The target is a DUF7281 domain-containing protein from Azotobacter, or possibly one domain of it. The site combines an exposed strand, the loop leading into it and a nearby stretch of helix.

Target sequence: MLVKGRLPSPLPVLNSELSLRVPLASLDLESIGQIVLVENLDSFDDWYAYPAPAELADSLVLYRGHGGLARGARRLLAALPETVRVTVFPDWDPAGLFIAQTLPRADVLLAPELDEALLALGSRKHFDRQHLAARHLDSAGLGGWQSVWEAMKAHRVSIKQQHMLALGAVLRQVPRR

Starting design, a 77-residue minibinder: MKSLSLEIEEFKKGAKVEIFMSKKLAKRIKKAFDKIDDKILKKLIKKLMKDGKVKVSIKDFKKILKVINKLLKILDK

The binder's second strand pairs with the target's strand from Ser19 to Val22, while its third helix lies along the target's loop from Pro10 to Leu18. All structures and binding outcomes here are computed predictions, with no affinity measurements behind them. Every substitution is in the binder, and each mutant is built from and compared with the best design so far.

What does I19V do in the second strand? This mutant is predicted to bind worse, so Ile19 stays. Both side chains touch the target's Leu20, which binder Val17 now reaches too. Valine is one carbon shorter and may fill the space less snugly, though the contacts show no loss.

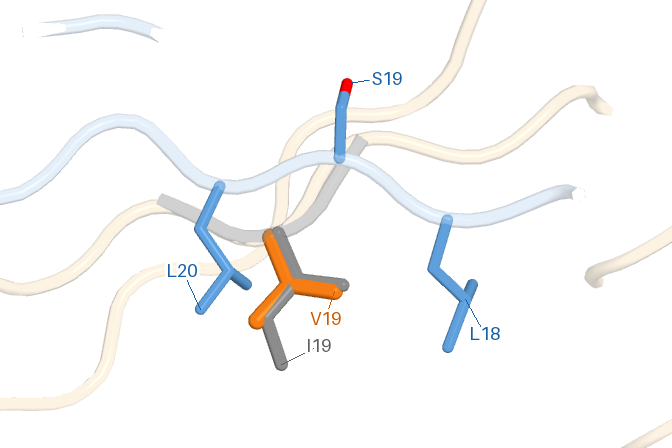
I19V beside target Leu18, Ser19 and Leu20, with the old side chain gray, the new one orange and target residues blue. Each close-up shows one of several predicted models, with close polar atoms joined by dashes; the discussion ignores those that don't recur across predictions.

How does I58W, in the third helix, compare? It comes out ahead in the prediction and becomes the best design so far. Ile58 has no lasting contact with the target, whereas tryptophan reaches the target's Leu11 and Ser26. Its broad ring plausibly covers surface that isoleucine leaves exposed.

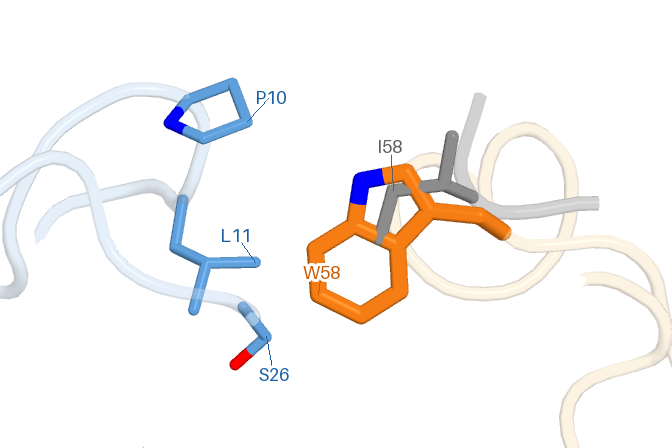
I58W with target Pro10, Leu11 and Ser26.

With Trp58 in place, what follows from L65F in the same helix? Predicted affinity is much lower, and Leu65 is kept. Phenylalanine retains leucine's contacts with the target's Pro12 and Leu14 and adds Leu20. However, binder Trp58 loses target Ser26, and binder Lys66 loses target Pro12. The rigid ring may be too bulky here, shifting the helix.

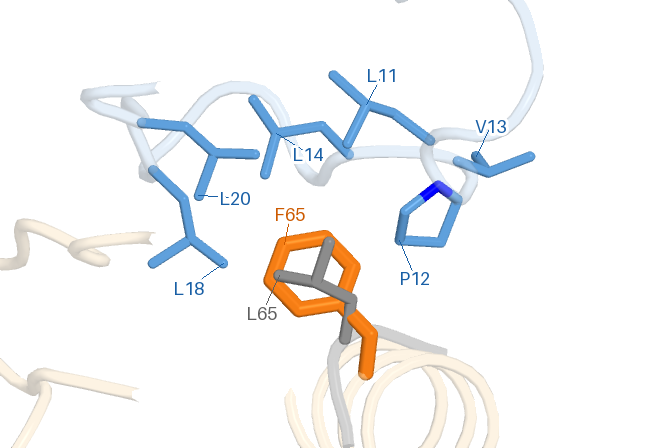
L65F among target Leu11, Pro12, Val13, Leu14, Leu18 and Leu20.

What about F20V, on the pairing strand? The prediction is essentially unchanged, and Phe20 stays. Valine gives up the ring's contacts with the target's Leu2, Ser19 and Arg21 but keeps the backbone hydrogen bond to Ser19. That suggests strand pairing matters more here than the ring, and valine is well suited to strands.

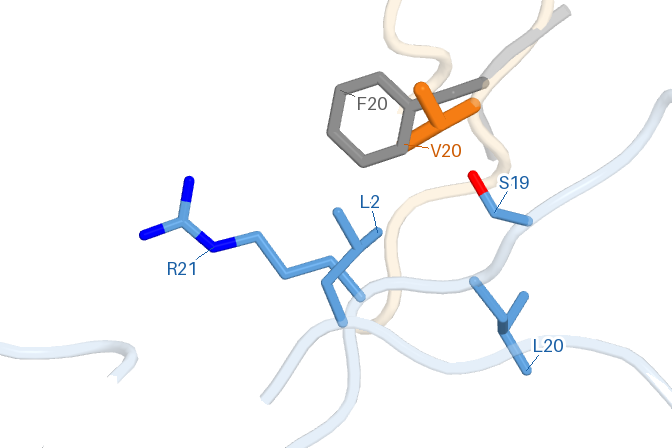
F20V with target Leu2, Ser19, Leu20 and Arg21.

How does the third helix take N69P? The mutant is predicted to bind far worse and is dropped. Asn69 hydrogen-bonds to the backbone of the target's Val13 and Asn15, while proline makes no steady contact. Binder Trp58, Lys62 and Leu72 also lose contacts. Proline lacks a backbone NH and tends to bend helices, which could explain why the damage spreads.

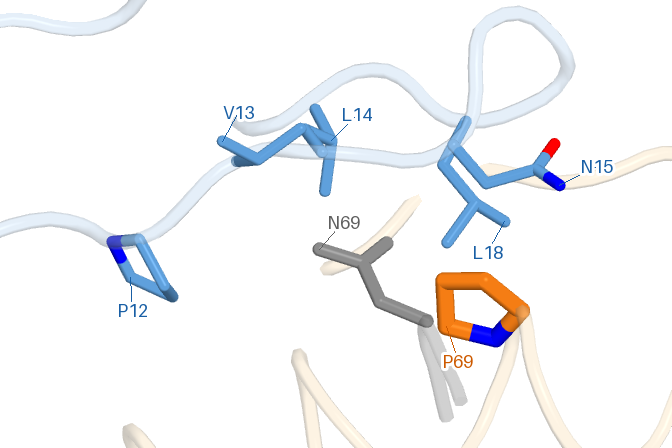
N69P beside target Pro12, Val13, Leu14, Asn15 and Leu18.

What happens when E18W and F20S are combined in the second strand? The pair falls far behind in the prediction, and neither is kept. Both backbone hydrogen bonds survive, and tryptophan still rests against the target's Arg21, but glutamate's salt bridge to that arginine is gone. Serine also sheds the contacts of the Phe20 ring. Since valine does so harmlessly, the lost charge pairing or serine's weaker preference for strands may be responsible.

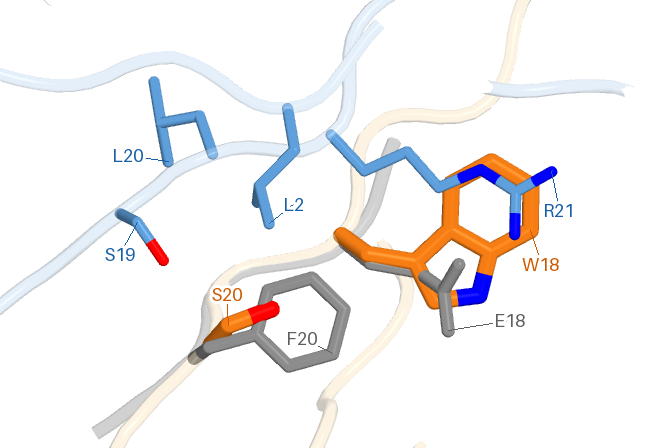
E18W and F20S with target Leu2, Ser19, Leu20 and Arg21.

How do M21F in the second strand and L72M in the third helix fare together? They are expected to hurt greatly and are set aside. Position 21 still touches the target's Leu18, position 72 still touches its Asn15 and Leu18, and binder Asn69 even gains target Leu14. These contacts do not explain the result.

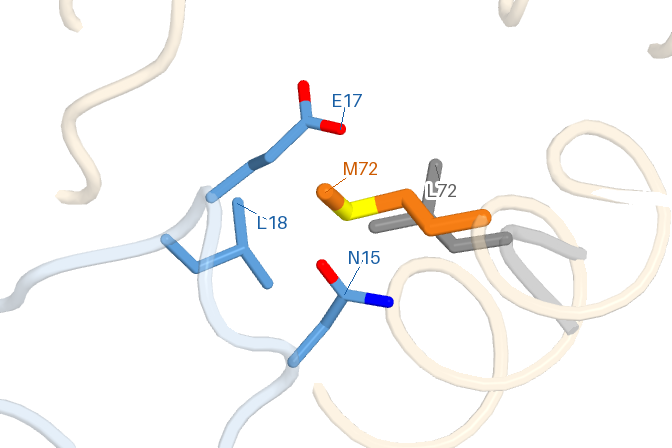
L72M near target Asn15, Glu17 and Leu18.

What if L65F is paired with R28K in the first helix? Predicted affinity drops sharply, so neither is adopted. Arg28 only grazes the target's Glu17, and lysine makes no lasting contact. Phe65 again adds target Leu20 to Pro12 and Leu14. Because L65F alone is similarly costly, it is probably the main cause.

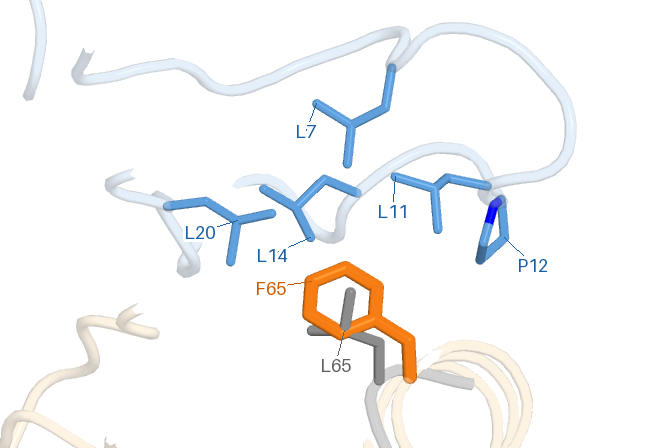
L65F with target Leu7, Leu11, Pro12, Leu14 and Leu20.

What comes of W58T with F61W, about a helical turn apart? This mutant is predicted to bind much worse and is discarded. Beforehand, Trp58 touches the target's Leu11 and Ser26, and Phe61 its Leu11 and Leu20. Afterwards, the binder cannot be placed reliably on the target. Threonine may leave a gap, or the larger ring at 61 may crowd the leucines, but the two effects cannot be separated.

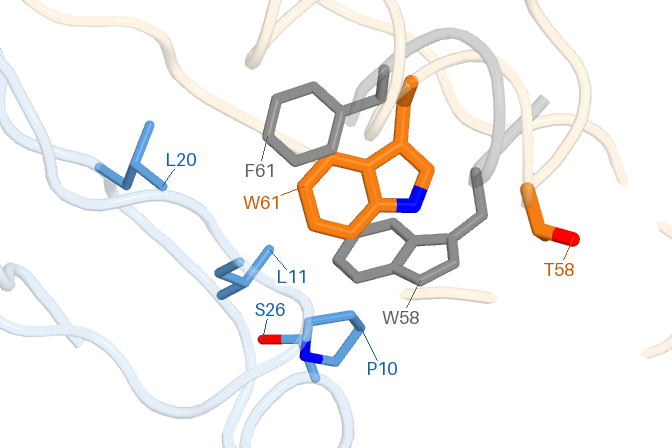
W58T and F61W with target Pro10, Leu11, Leu20 and Ser26.

And F11V, in a binder loop, together with W58F? The combination lands far behind in the prediction and is not retained. Valine loses the contact that Phe11 makes with the target's Pro23, and Phe58 only brushes the target's Leu11 and Ser26. Shrinking both side chains probably uncovers this end of the site, though the share of each is unknown.

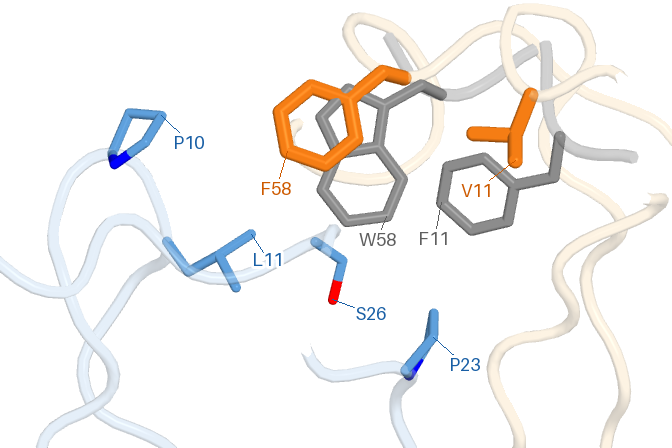
F11V and W58F with target Pro10, Leu11, Pro23 and Ser26.

Where does M21F with N69Q leave the design? Predicted affinity is far lower, and both are rejected. Met21 originally touches the target's Leu18, and Asn69 bonds to the backbone of the target's loop, but the mutant has no dependable modelled position. Glutamine's extra carbon could misplace the amide. Yet M21F appears in an earlier poor mutant too, so either substitution could be at fault.

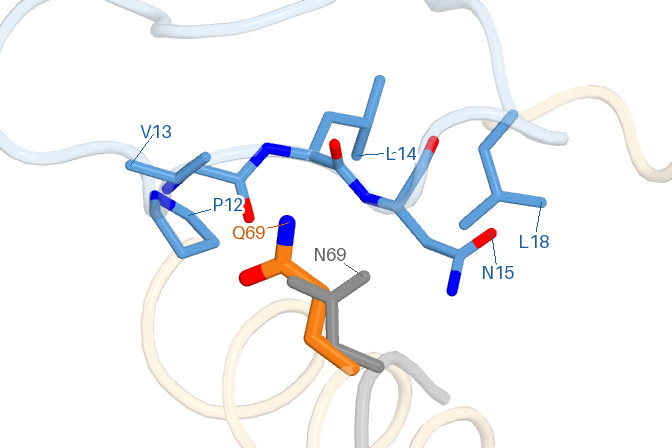
N69Q, with the mutant laid onto the earlier design's pose, near target Pro12, Val13, Leu14, Asn15 and Leu18.

What is the effect of W58N and K62A in the third helix? The mutant roughly ties in the prediction, so Trp58 and Lys62 remain. Asparagine loses tryptophan's contacts, and alanine trades lysine's contact with the target's Pro10 for faint ones with Pro10, Leu11 and Pro12. The contacts do not account for the tie. Alanine's preference for helices might compensate, and Trp58 appears to be dispensable in this setting.

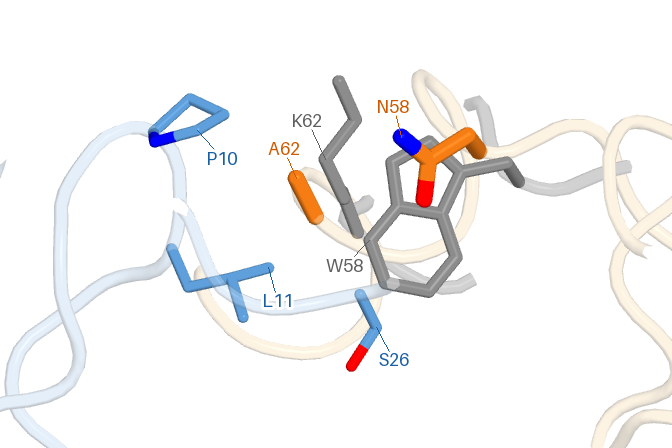
W58N and K62A with target Pro10, Leu11 and Ser26.

How do L25K in the first helix and N69L compare? Predicted affinity is about the same, and neither is carried forward. Like Leu25, lysine touches the target's Glu17, but it adds a salt bridge there and hydrogen bonds to the backbone of Ser16 and Glu17. Leu69 replaces asparagine's hydrogen bonds with packing against the target's Pro12, Leu14, Glu17 and Leu18. Binder Ile19 and Leu65 gain target Leu18, while binder Leu72 moves from target Asn15 and Leu18 to Glu17. The gains may simply balance the losses.

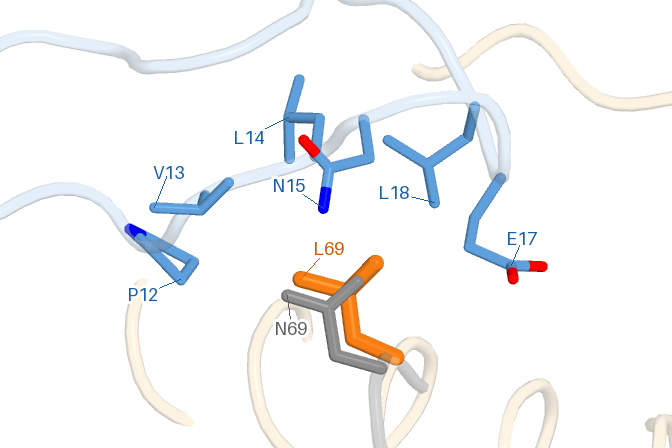
N69L with target Pro12, Val13, Leu14, Asn15, Glu17 and Leu18.

What do I8V in the first strand and L25V do together? They are predicted to bind better as a pair, and this mutant becomes the best design so far. Position 8 has no steady target contact before or after, and Val25 still touches the target's Glu17. Elsewhere, binder Ile68 gains target Leu18, binder Asn69 gains target Leu14, and binder Asp76 no longer sits near the like-charged Glu17. The smaller side chains may let the third helix settle more comfortably, although neither can be credited alone.

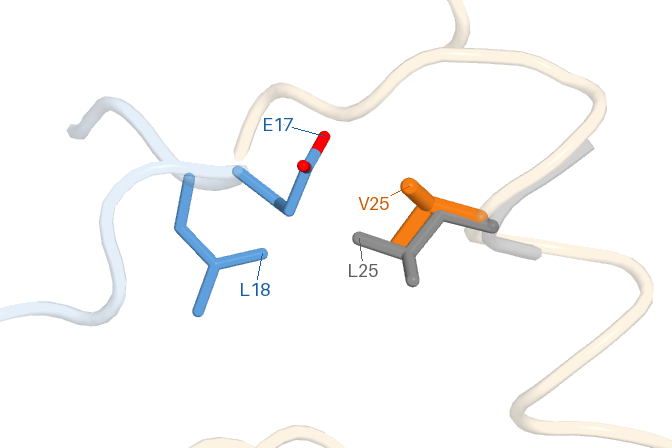
L25V beside target Glu17 and Leu18.

On this new background, what follows from K16R, in a binder loop, with N69W? The pair is expected to hurt severely and is dropped. Lys16 only skims the target's Arg21, Val22 and Pro23, whereas Asn69 bonds to the target's loop and touches its Leu14. The mutant yields no trustworthy arrangement of the complex. Arginine preserves the charge, so tryptophan's bulk against the loop is the likelier cause.

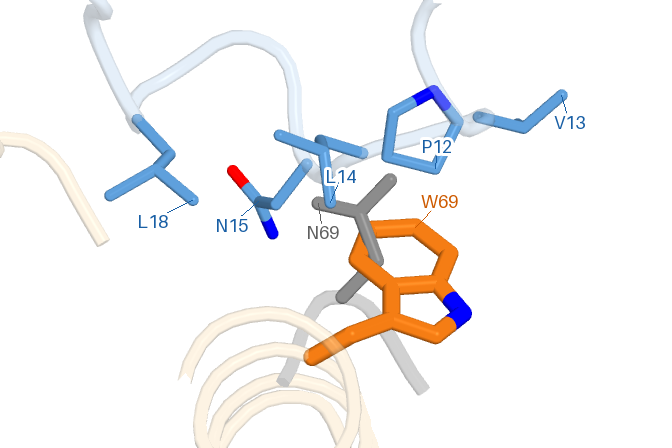
N69W with target Pro12, Val13, Leu14, Asn15 and Leu18.

How does the second strand respond to V17Y with F20S? The mutant comes out far behind in the prediction, and neither is kept. Tyrosine extends valine's contacts with the target's Leu20 and Val22 to Pro23 and Ser26, but binder Phe11 loses those same residues, and binder Leu65 loses target Leu14. Ser20 keeps only its backbone bond to target Ser19. Tyrosine may displace Phe11, though F20S, now seen in two poor mutants, is also suspect.

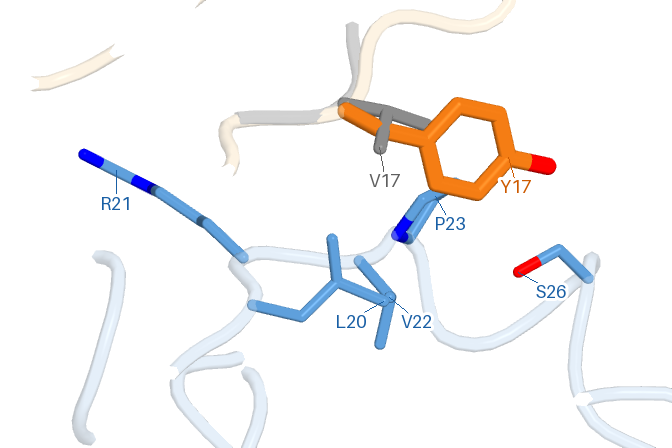
V17Y with target Leu20, Arg21, Val22, Pro23 and Ser26.

What results from E18L with L65E? Predicted affinity is much lower, so the best design so far stands. No convincing complex is modelled. Leucine cannot form Glu18's salt bridge with the target's Arg21, and Glu65 would put a charge where Leu65 meets the target's nonpolar Pro12 and Leu14. Either mismatch could contribute.

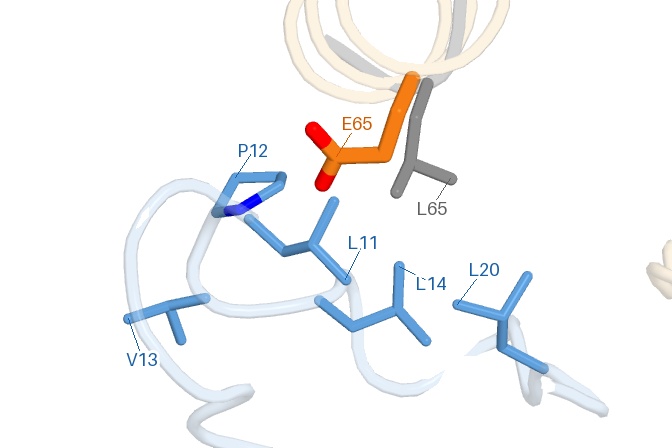
L65E, with the mutant laid onto the earlier design's pose, near target Leu11, Pro12, Val13, Leu14 and Leu20.

The best design overall carries I8V, L25V and I58W. It is predicted to bind far better than the start, with a confidently modelled interface.

Final sequence: MKSLSLEVEEFKKGAKVEIFMSKKVAKRIKKAFDKIDDKILKKLIKKLMKDGKVKVSWKDFKKILKVINKLLKILDK

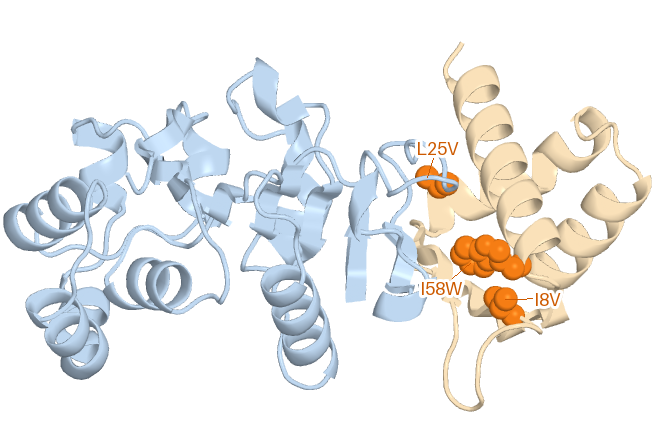
The final complex, with the target pale blue, the binder pale orange and side chains that differ from the start shown as orange spheres.

The predictions favor a binder whose positions 18 and 20 pair through the backbone with the target's Arg21 and Ser19. Glutamate at 18 complements the arginine, isoleucine is preferred to valine at 19, and either phenylalanine or valine serves at 20. At one end of the site, binder Phe11, Val17, Trp58 and Phe61 cover the target's Leu11, Leu20, Val22, Pro23 and Ser26, with tryptophan helpful but not indispensable.

Along the target's loop, the predictions favor leucine at binder position 65 and asparagine at 69 to bond to the backbone, although leucine at 69 is tolerated alongside Lys25. Binder Met21, Ile68 and Leu72 surround the target's Leu18, and valines at 8 and 25 are favored together. The clearest things to avoid are phenylalanine at 65 and proline at 69. Evidence from paired substitutions also argues, less firmly, against a charge at 65, glutamine or tryptophan at 69, serine at 20, larger rings at 17, 21 or 61, a smaller side chain at 11, and removing the negative charge at 18.